Mutational analysis of a minibinder against an Anaerolineae nucleotidyltransferase

The target was a nucleotidyltransferase from Anaerolineae, possibly a single domain of the full protein. The binding site was a largely helical surface that combined aromatic and aliphatic side chains with several lysines and arginines. The 72-residue minibinder faced it with its second and third helices and the loop between them. All structures and binding effects described here were computed, not measured.

Target sequence: MYRCRGAGRFSARQRQGQINRQPEKRIEIELKMANAKQTNLDLSLLEKALTSLSQLYQRVSDPRFMAGQDDVIRWGLQAGLIQNLEFTYEICWKTIKRWLEINATSQMMDGLTRRELFRMAAENHLIISVEDWMVFHDLRNQTSHRYDQELAADAQVLIGDFILAAQNLLTYLKAHND

Starting binder sequence: MKEILEKLLEIVKKNSTGPQAEFLTSQVEIMLEMVEDDEKFYKGPEAEYNKKETEKMIKNSIAIIIVLLAAN

Backbone model:
Amino acid sequence: MYRCRGAGRFSARQRQGQINRQPEKRIEIELKMANAKQTNLDLSLLEKALTSLSQLYQRVSDPRFMAGQDDVIRWGLQAGLIQNLEFTYEICWKTIKRWLEINATSQMMDGLTRRELFRMAAENHLIISVEDWMVFHDLRNQTSHRYDQELAADAQVLIGDFILAAQNLLTYLKAHND
Amino acid sequence: MKEILEKLLEIVKKNSTGPQAEFLTSQVEIMLEMVEDDEKFYKGPEAEYNKKETEKMIKNSIAIIIVLLAAN
């Protein structure tokens, strides 16, 4: 009795129709591809901010350079590093929000928490780790009230981690902005 | 806020040279672009909250820039 001739064709059709949640994600991906080709998001502000933060971080992280500065200049460089962290973080989440509004959803994104925003960003491959970006969010909030204190060594490591994550974000955005 | 930042940009360019002037100029230009970005892309009650948060950060940054200029 030969069953393979007819049954195999019908079984293949039924398997294609049973993919849960993939049709919604597939439609979303197809819309992103079409929109990304015609979307022109201005990334110059993010690039300027990230360049400034990275250059300042290299200087502030060099103990020999910092030891050569008087106390006022050393204070100003550390405060400037904190300011550049705050600016760059703010520009990152606002740029993520703009990208998602253009490419991923027709709904307004007002009122989202940072965690919700980063979850959507990770779902769309803009960032790798929601938890890392929540750490950066907490870092930004903690540093915004401490301009008169020296930056702790663990905070300097986290700023370095943020710069790498933001550089990855910018690289992805550039690859999908034309 | 934009008018204050434009005046600060003039002060930085007039009162500093070399790598310090390039750095401070870039800081003021970033702040100007953040203000313009907030006005351009955000409207309604959320935009007013974001504008106030941006202005708070900018006021702190202006103070730091003034200290750095005075230290020269």

Mutations always refer to the binder, and target residues are identified as such.

Trial 1. E33G and E46D were introduced into the starting design. E33, in helix 2, had packed on target L45 and formed a salt bridge with target K48, while loop residue E46 lay near the like-charged target D110. The modelled interface improved, and both mutations were carried forward. G33 only grazed target L45, but E29 took over the salt bridge and I30 gained packing on target F87. The shorter D46 made no steady contact, which may have eased repulsion, although the two effects were not separated.

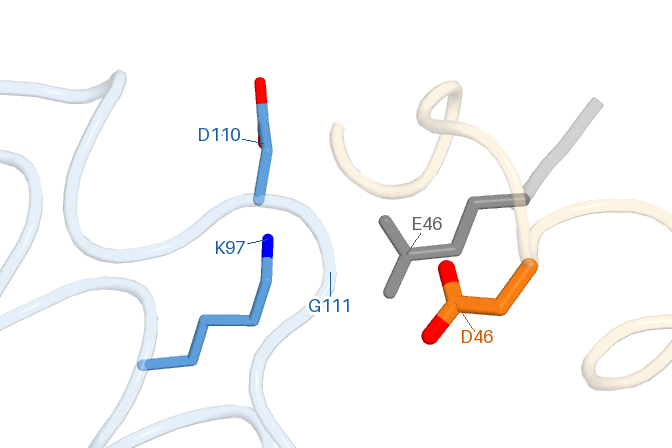
E46D near target K97, D110 and G111, with the old side chain in gray, the new one in orange and target residues in blue. Throughout, dashed lines are the polar contacts of just the one model drawn; only those that persist from model to model count as bonds in the text.

Trial 2. I30L, M31A, M34L and A71V were combined. In helix 2, I30, M31 and M34 all lay on target F87, with I30 also reaching target K48 and A49, and M34 target I91; A71 in helix 3 grazed target V72. The variant was predicted to bind much worse and was discarded. V71 packed on target V72, but L30 lost target K48, L34 lost target I91, and the E29 salt bridge disappeared. This hydrophobic patch probably depended on side-chain shape as well as nonpolar character.

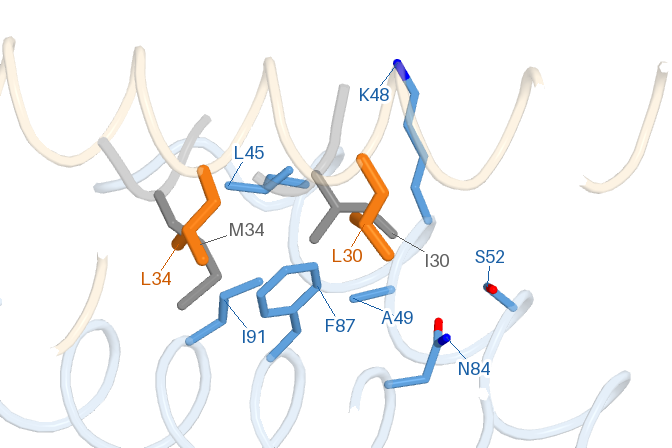
I30L and M34L with target K48, A49, F87 and I91.

Trial 3. S26K and I30F altered helix 2, where S26 lightly touched target K48 and I30 bridged target K48, A49 and F87. The calculation strongly disfavored the pair, and neither was kept. K26 found no steady partner, and F30 exchanged target F87 for target S52. The hydrogen bond from Q27 to target S52 and the E29 salt bridge were lost, suggesting that the bulky ring or the added positive charge disturbed the neighboring polar contacts.

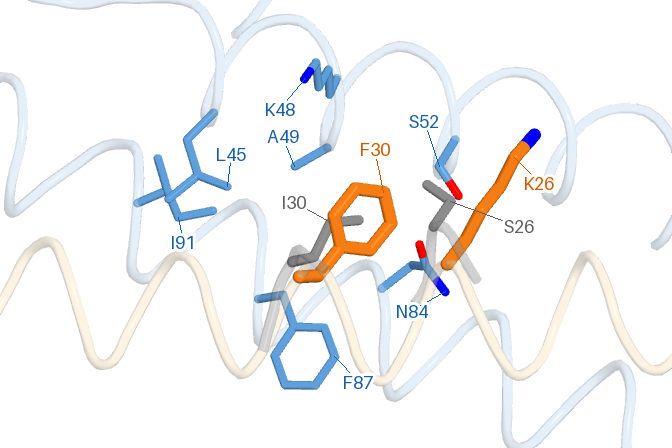
I30F and S26K with target K48, A49, S52 and F87.

Trial 4. E10K, F23Y, F41Y and Y42F were made together. E10 in helix 1 had no steady contact; in helix 2, F23 packed on target L56 and F41 on target R98. Y42, in the loop, lay against target K94 and K97 and hydrogen-bonded to the backbone of the former. This variant was predicted to bind better and became the best design so far. Y23 kept its packing and added a hydrogen bond to target N84, a plausible but unisolated source of the gain. Y41 stayed on target R98, F42 packed on target W93 and K94 without the backbone bond, and K10 remained out of contact.

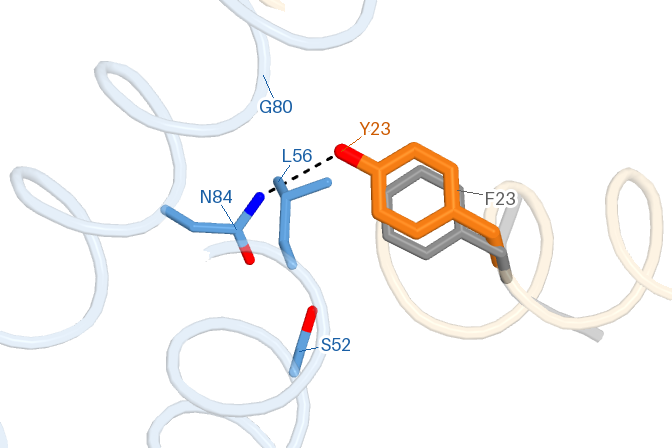
F23Y with target S52, L56, G80 and N84.

Trial 5. M31E and I64V changed M31, which packed on target F87, and I64 in helix 3, which contacted target W75, A79 and Q83. The modelled interface deteriorated sharply, and the variant was dropped. No reliable binding arrangement was obtained, so new contacts could not be assigned. Placing a carboxylate against a phenyl ring could have been costly, as could shortening a packed side chain.

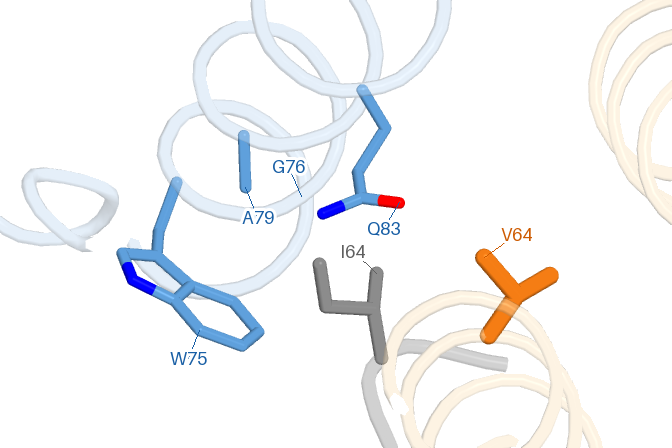
I64V laid onto the earlier design's pose, with target W75, G76, A79 and Q83.

Trial 6. P45E and K56R replaced a loop proline resting on target D110 and a helix 3 lysine that just reached target H145. Predicted binding was essentially unchanged, and the best design so far stood. E45 made a backbone-mediated hydrogen bond to target D110, and salt bridges formed from R56 to target E86 and from E53 to target R140. These gains may have been offset by repulsion between R56 and target R140, and by I64 leaving target W75.

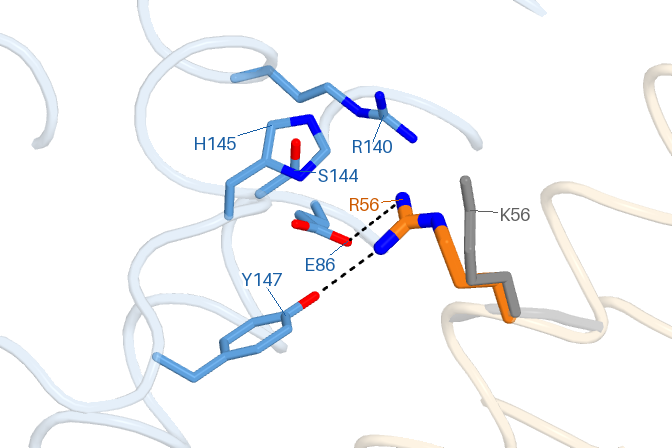
K56R with target E86, R140 and H145.

Trial 7. N60H and L68Y were placed in helix 3. N60 had both packed on and hydrogen-bonded to target Y147, and L68 had lain against target I73 and G76. The pair was disfavored by the calculation and set aside. H60 contacted target Q83 instead, Y68 had no steady contact, and I64 lost target W75 and A79. The larger rings may have kept this end of the helix from seating closely.

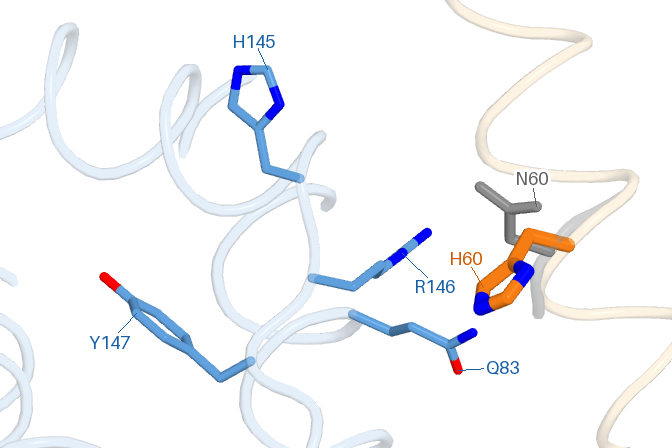
N60H with target Q83, H145 and Y147.

Trial 8. S26E, E29M, Y41K and F42L were tested jointly. S26 grazed target K48 and S52, E29 paired with target K48, Y41 lay on target R98, and F42 on target W93 and K94. Binding was predicted to be much worse, so none was retained. E26 packed on target K48, but the neutral M29 lost the salt bridge. K41 set a positive charge against target R98, L42 no longer reached target W93, and the hydrogen bonds from N50 to target K94 and from N60 to target Y147 vanished. Poorer charge pairing and lost aromatic packing were both plausible causes.

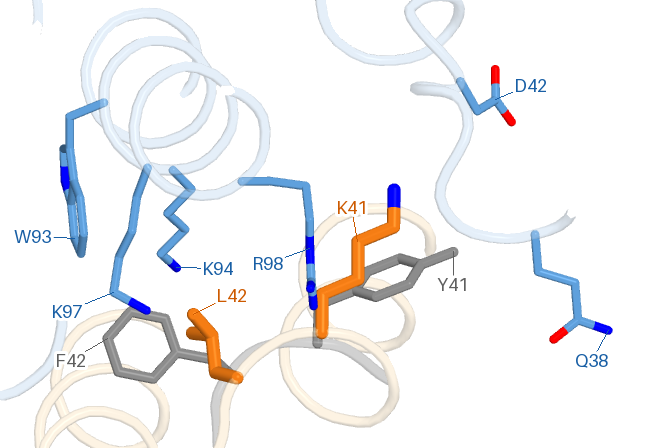
Y41K and F42L with target W93, K94, K97 and R98.

Trial 9. I30T, D38V, Y41F and F42H affected the packing of I30 around target F87, the salt bridge from D38 to target K94, and the rings lying on target R98 and W93. The combination was strongly disfavored by the calculation and was not kept. The model could not place the binder with confidence. Removing the acid and making two nonpolar contacts more polar were likelier causes than Y41F, which restored the starting residue.

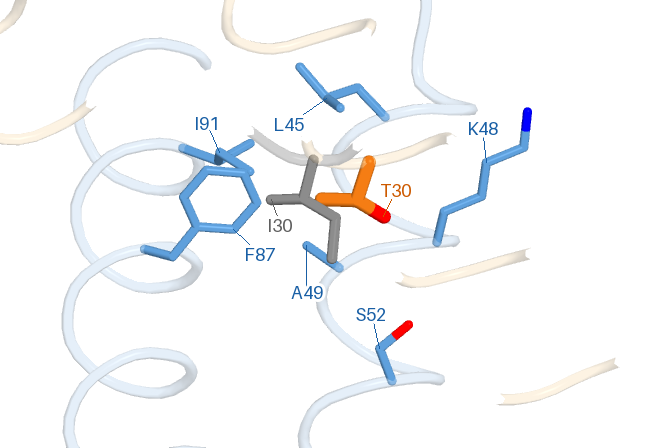
I30T with target K48, A49, F87 and I91.

Trial 10. S26K and Y41A in helix 2 accompanied S61W and I64P in helix 3. S26 lay at the edge of target K48 and S52, Y41 on target R98, S61 on target F87, and I64 on target W75, A79 and Q83. The modelled interface deteriorated markedly, and the variant was discarded. K26 hydrogen-bonded to target Q55, A41 still touched target R98, and W61 spread across target A79, I82, Q83 and F87 while hydrogen-bonding to target E86. However, P64 made no steady contact, and the N50 and N60 hydrogen bonds were lost. Proline may have distorted the helix, or tryptophan displaced it.

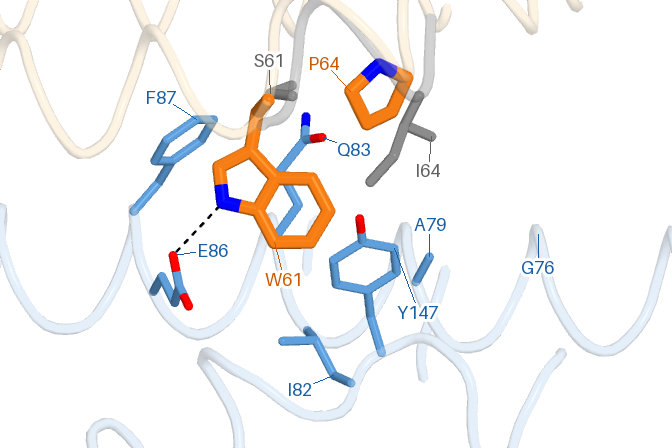
S61W and I64P with target A79, I82, Q83, E86 and F87.

Trial 11. T54F and M57Y were introduced in helix 3, where T54 hydrogen-bonded to target K94 and M57 extended over target E86, F87 and E90. The variant was predicted to bind worse and was not adopted. The binder took a different pose, with both rings on target F87 and Y57 also on target N84. The original arrangement probably lacked room for the added bulk, and phenylalanine could not supply threonine's hydrogen bond.

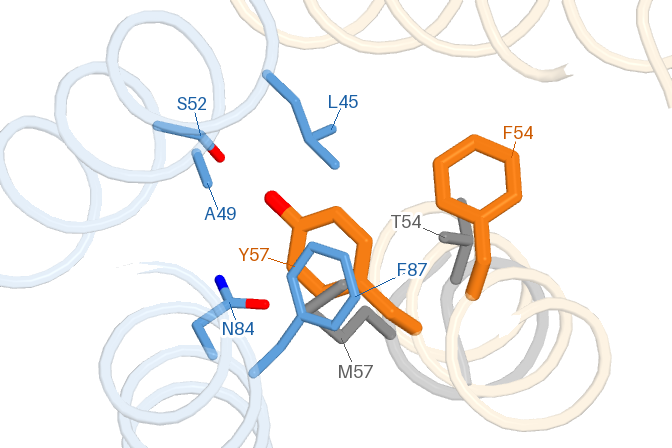
M57Y and T54F with target N84 and F87, the old binder laid onto the new pose.

Trial 12. M34V and V67A shortened M34, which contacted target F87 and I91, and V67, which packed on target W75. The calculation showed no clear preference, leaving the best design so far in place. V34 retained target I91, and A67 only brushed target W75. I58 gained packing on target F87, perhaps compensating as positions 30 and 34 withdrew from it. I64 also left target W75 and N60 lost its hydrogen bond, so neither contact appeared essential.

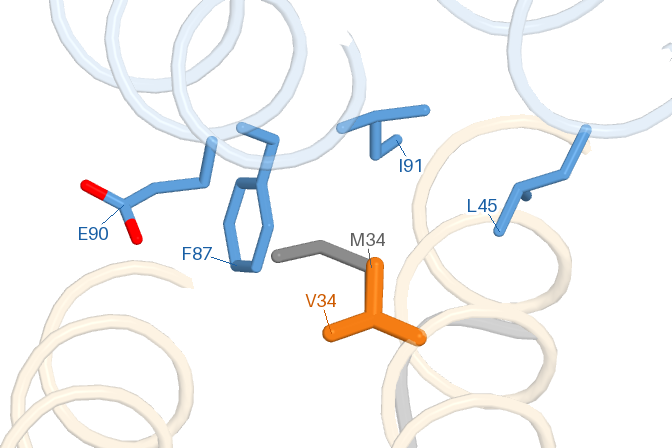
M34V with target L45, F87, E90 and I91.

Trial 13. G33A, Y41R, M57L and N60D were combined. G33 had grazed target L45, Y41 lay on target R98, M57 spanned target E86, F87 and E90, and N60 bonded to target Y147. Predicted binding was far worse, and the mutations were dropped. A33 packed on target L45 and D60 hydrogen-bonded to target H145, but L57 lost target E90 and N50 lost its bond to target K94. R41 faced the like-charged target R98, one possible penalty among several.

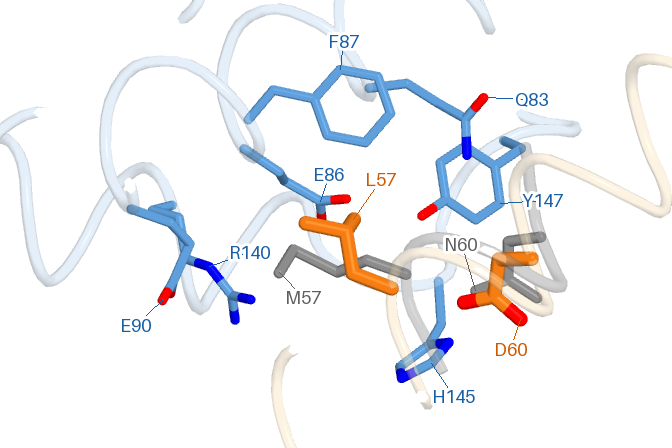
M57L and N60D with target E86, F87, E90, H145 and Y147.

Trial 14. Y23L, S26Y, M31Y and Y41T all fell in helix 2. Y23 had engaged target L56 and N84, S26 grazed target K48 and S52, M31 packed on target F87, and Y41 on target R98. The calculation heavily disfavored this set, which was discarded. No dependable pose emerged to explain the result, although removing established rings and adding bulk at other positions could each have spoiled the fit.

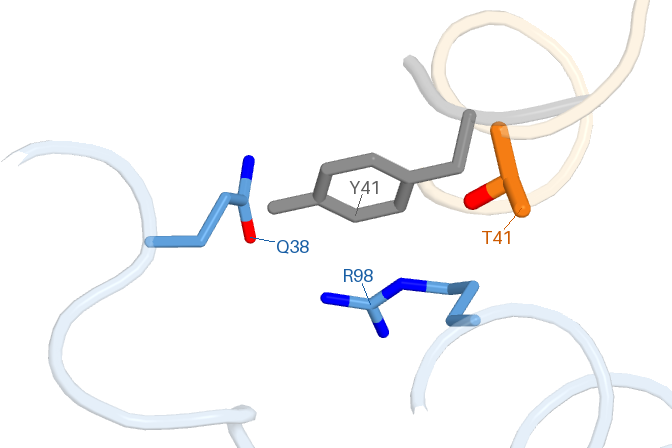
Y41T laid onto the earlier design's pose, with target Q38 and R98.

Trial 15. P45N and S61I changed the loop residue on target D110 and the small helix 3 residue on target F87. The modelled interface deteriorated greatly, and neither mutation was kept. N45 scarcely reached target D110, which now lay near the like-charged D46. I61 packed on target Q83 and F87, while the N50 and N60 hydrogen bonds disappeared. Since proline 45 had been replaced without net cost in trial 6, crowding at position 61 was the likelier, though unproven, cause.

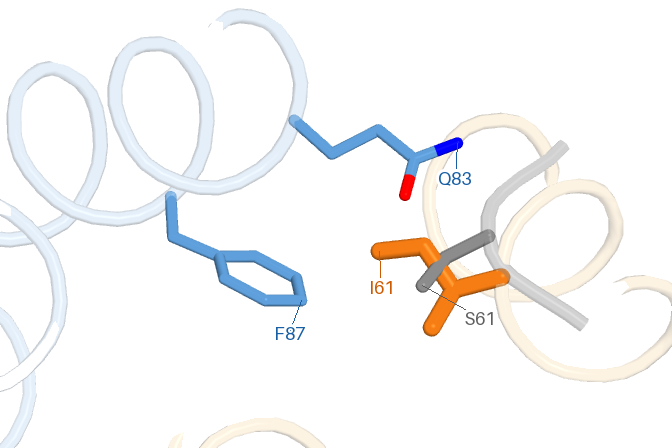
S61I with target Q83 and F87.

The best design overall came from trial 4 and carried E10K, F23Y, E33G, F41Y, Y42F and E46D. It was predicted to bind far better than the starting design, with a confidently modelled interface.

Final binder sequence: MKEILEKLLKIVKKNSTGPQAEYLTSQVEIMLGMVEDDEKYFKGPDAEYNKKETEKMIKNSIAIIIVLLAAN

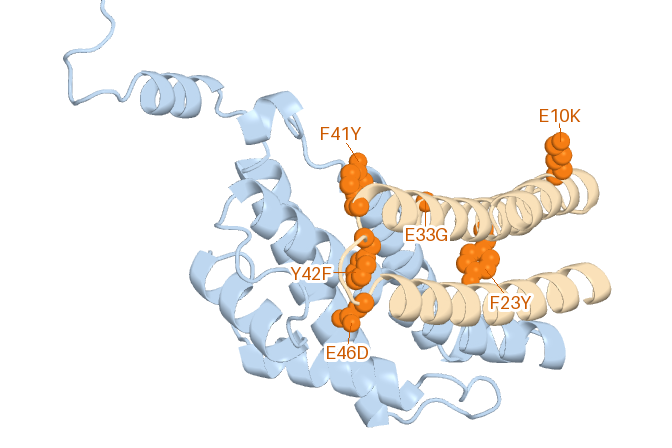
The final complex, with the target in pale blue, the binder in pale orange and side chains that differ from the start as orange spheres.

For this target, the predictions favored a nonpolar cluster around target F87, formed by binder I30, M31, M34 and M57, with a small residue at 61. Aliphatic I64 and L68 suited the surface around target G76 and A79. Aromatic side chains were favored at 23, where tyrosine served both target L56 and N84, and at 41 and 42, against target R98, W93 and K94. Acidic E29 and D38 complemented target K48 and K94, while Q27, N50, T54 and N60 supplied hydrogen bonds. The predictions argued against added bulk at 30, 54, 57 or 61, negative charge at 31, positive charge at 41 and proline at 64. Because every trial combined mutations, these preferences remained inferences about individual positions.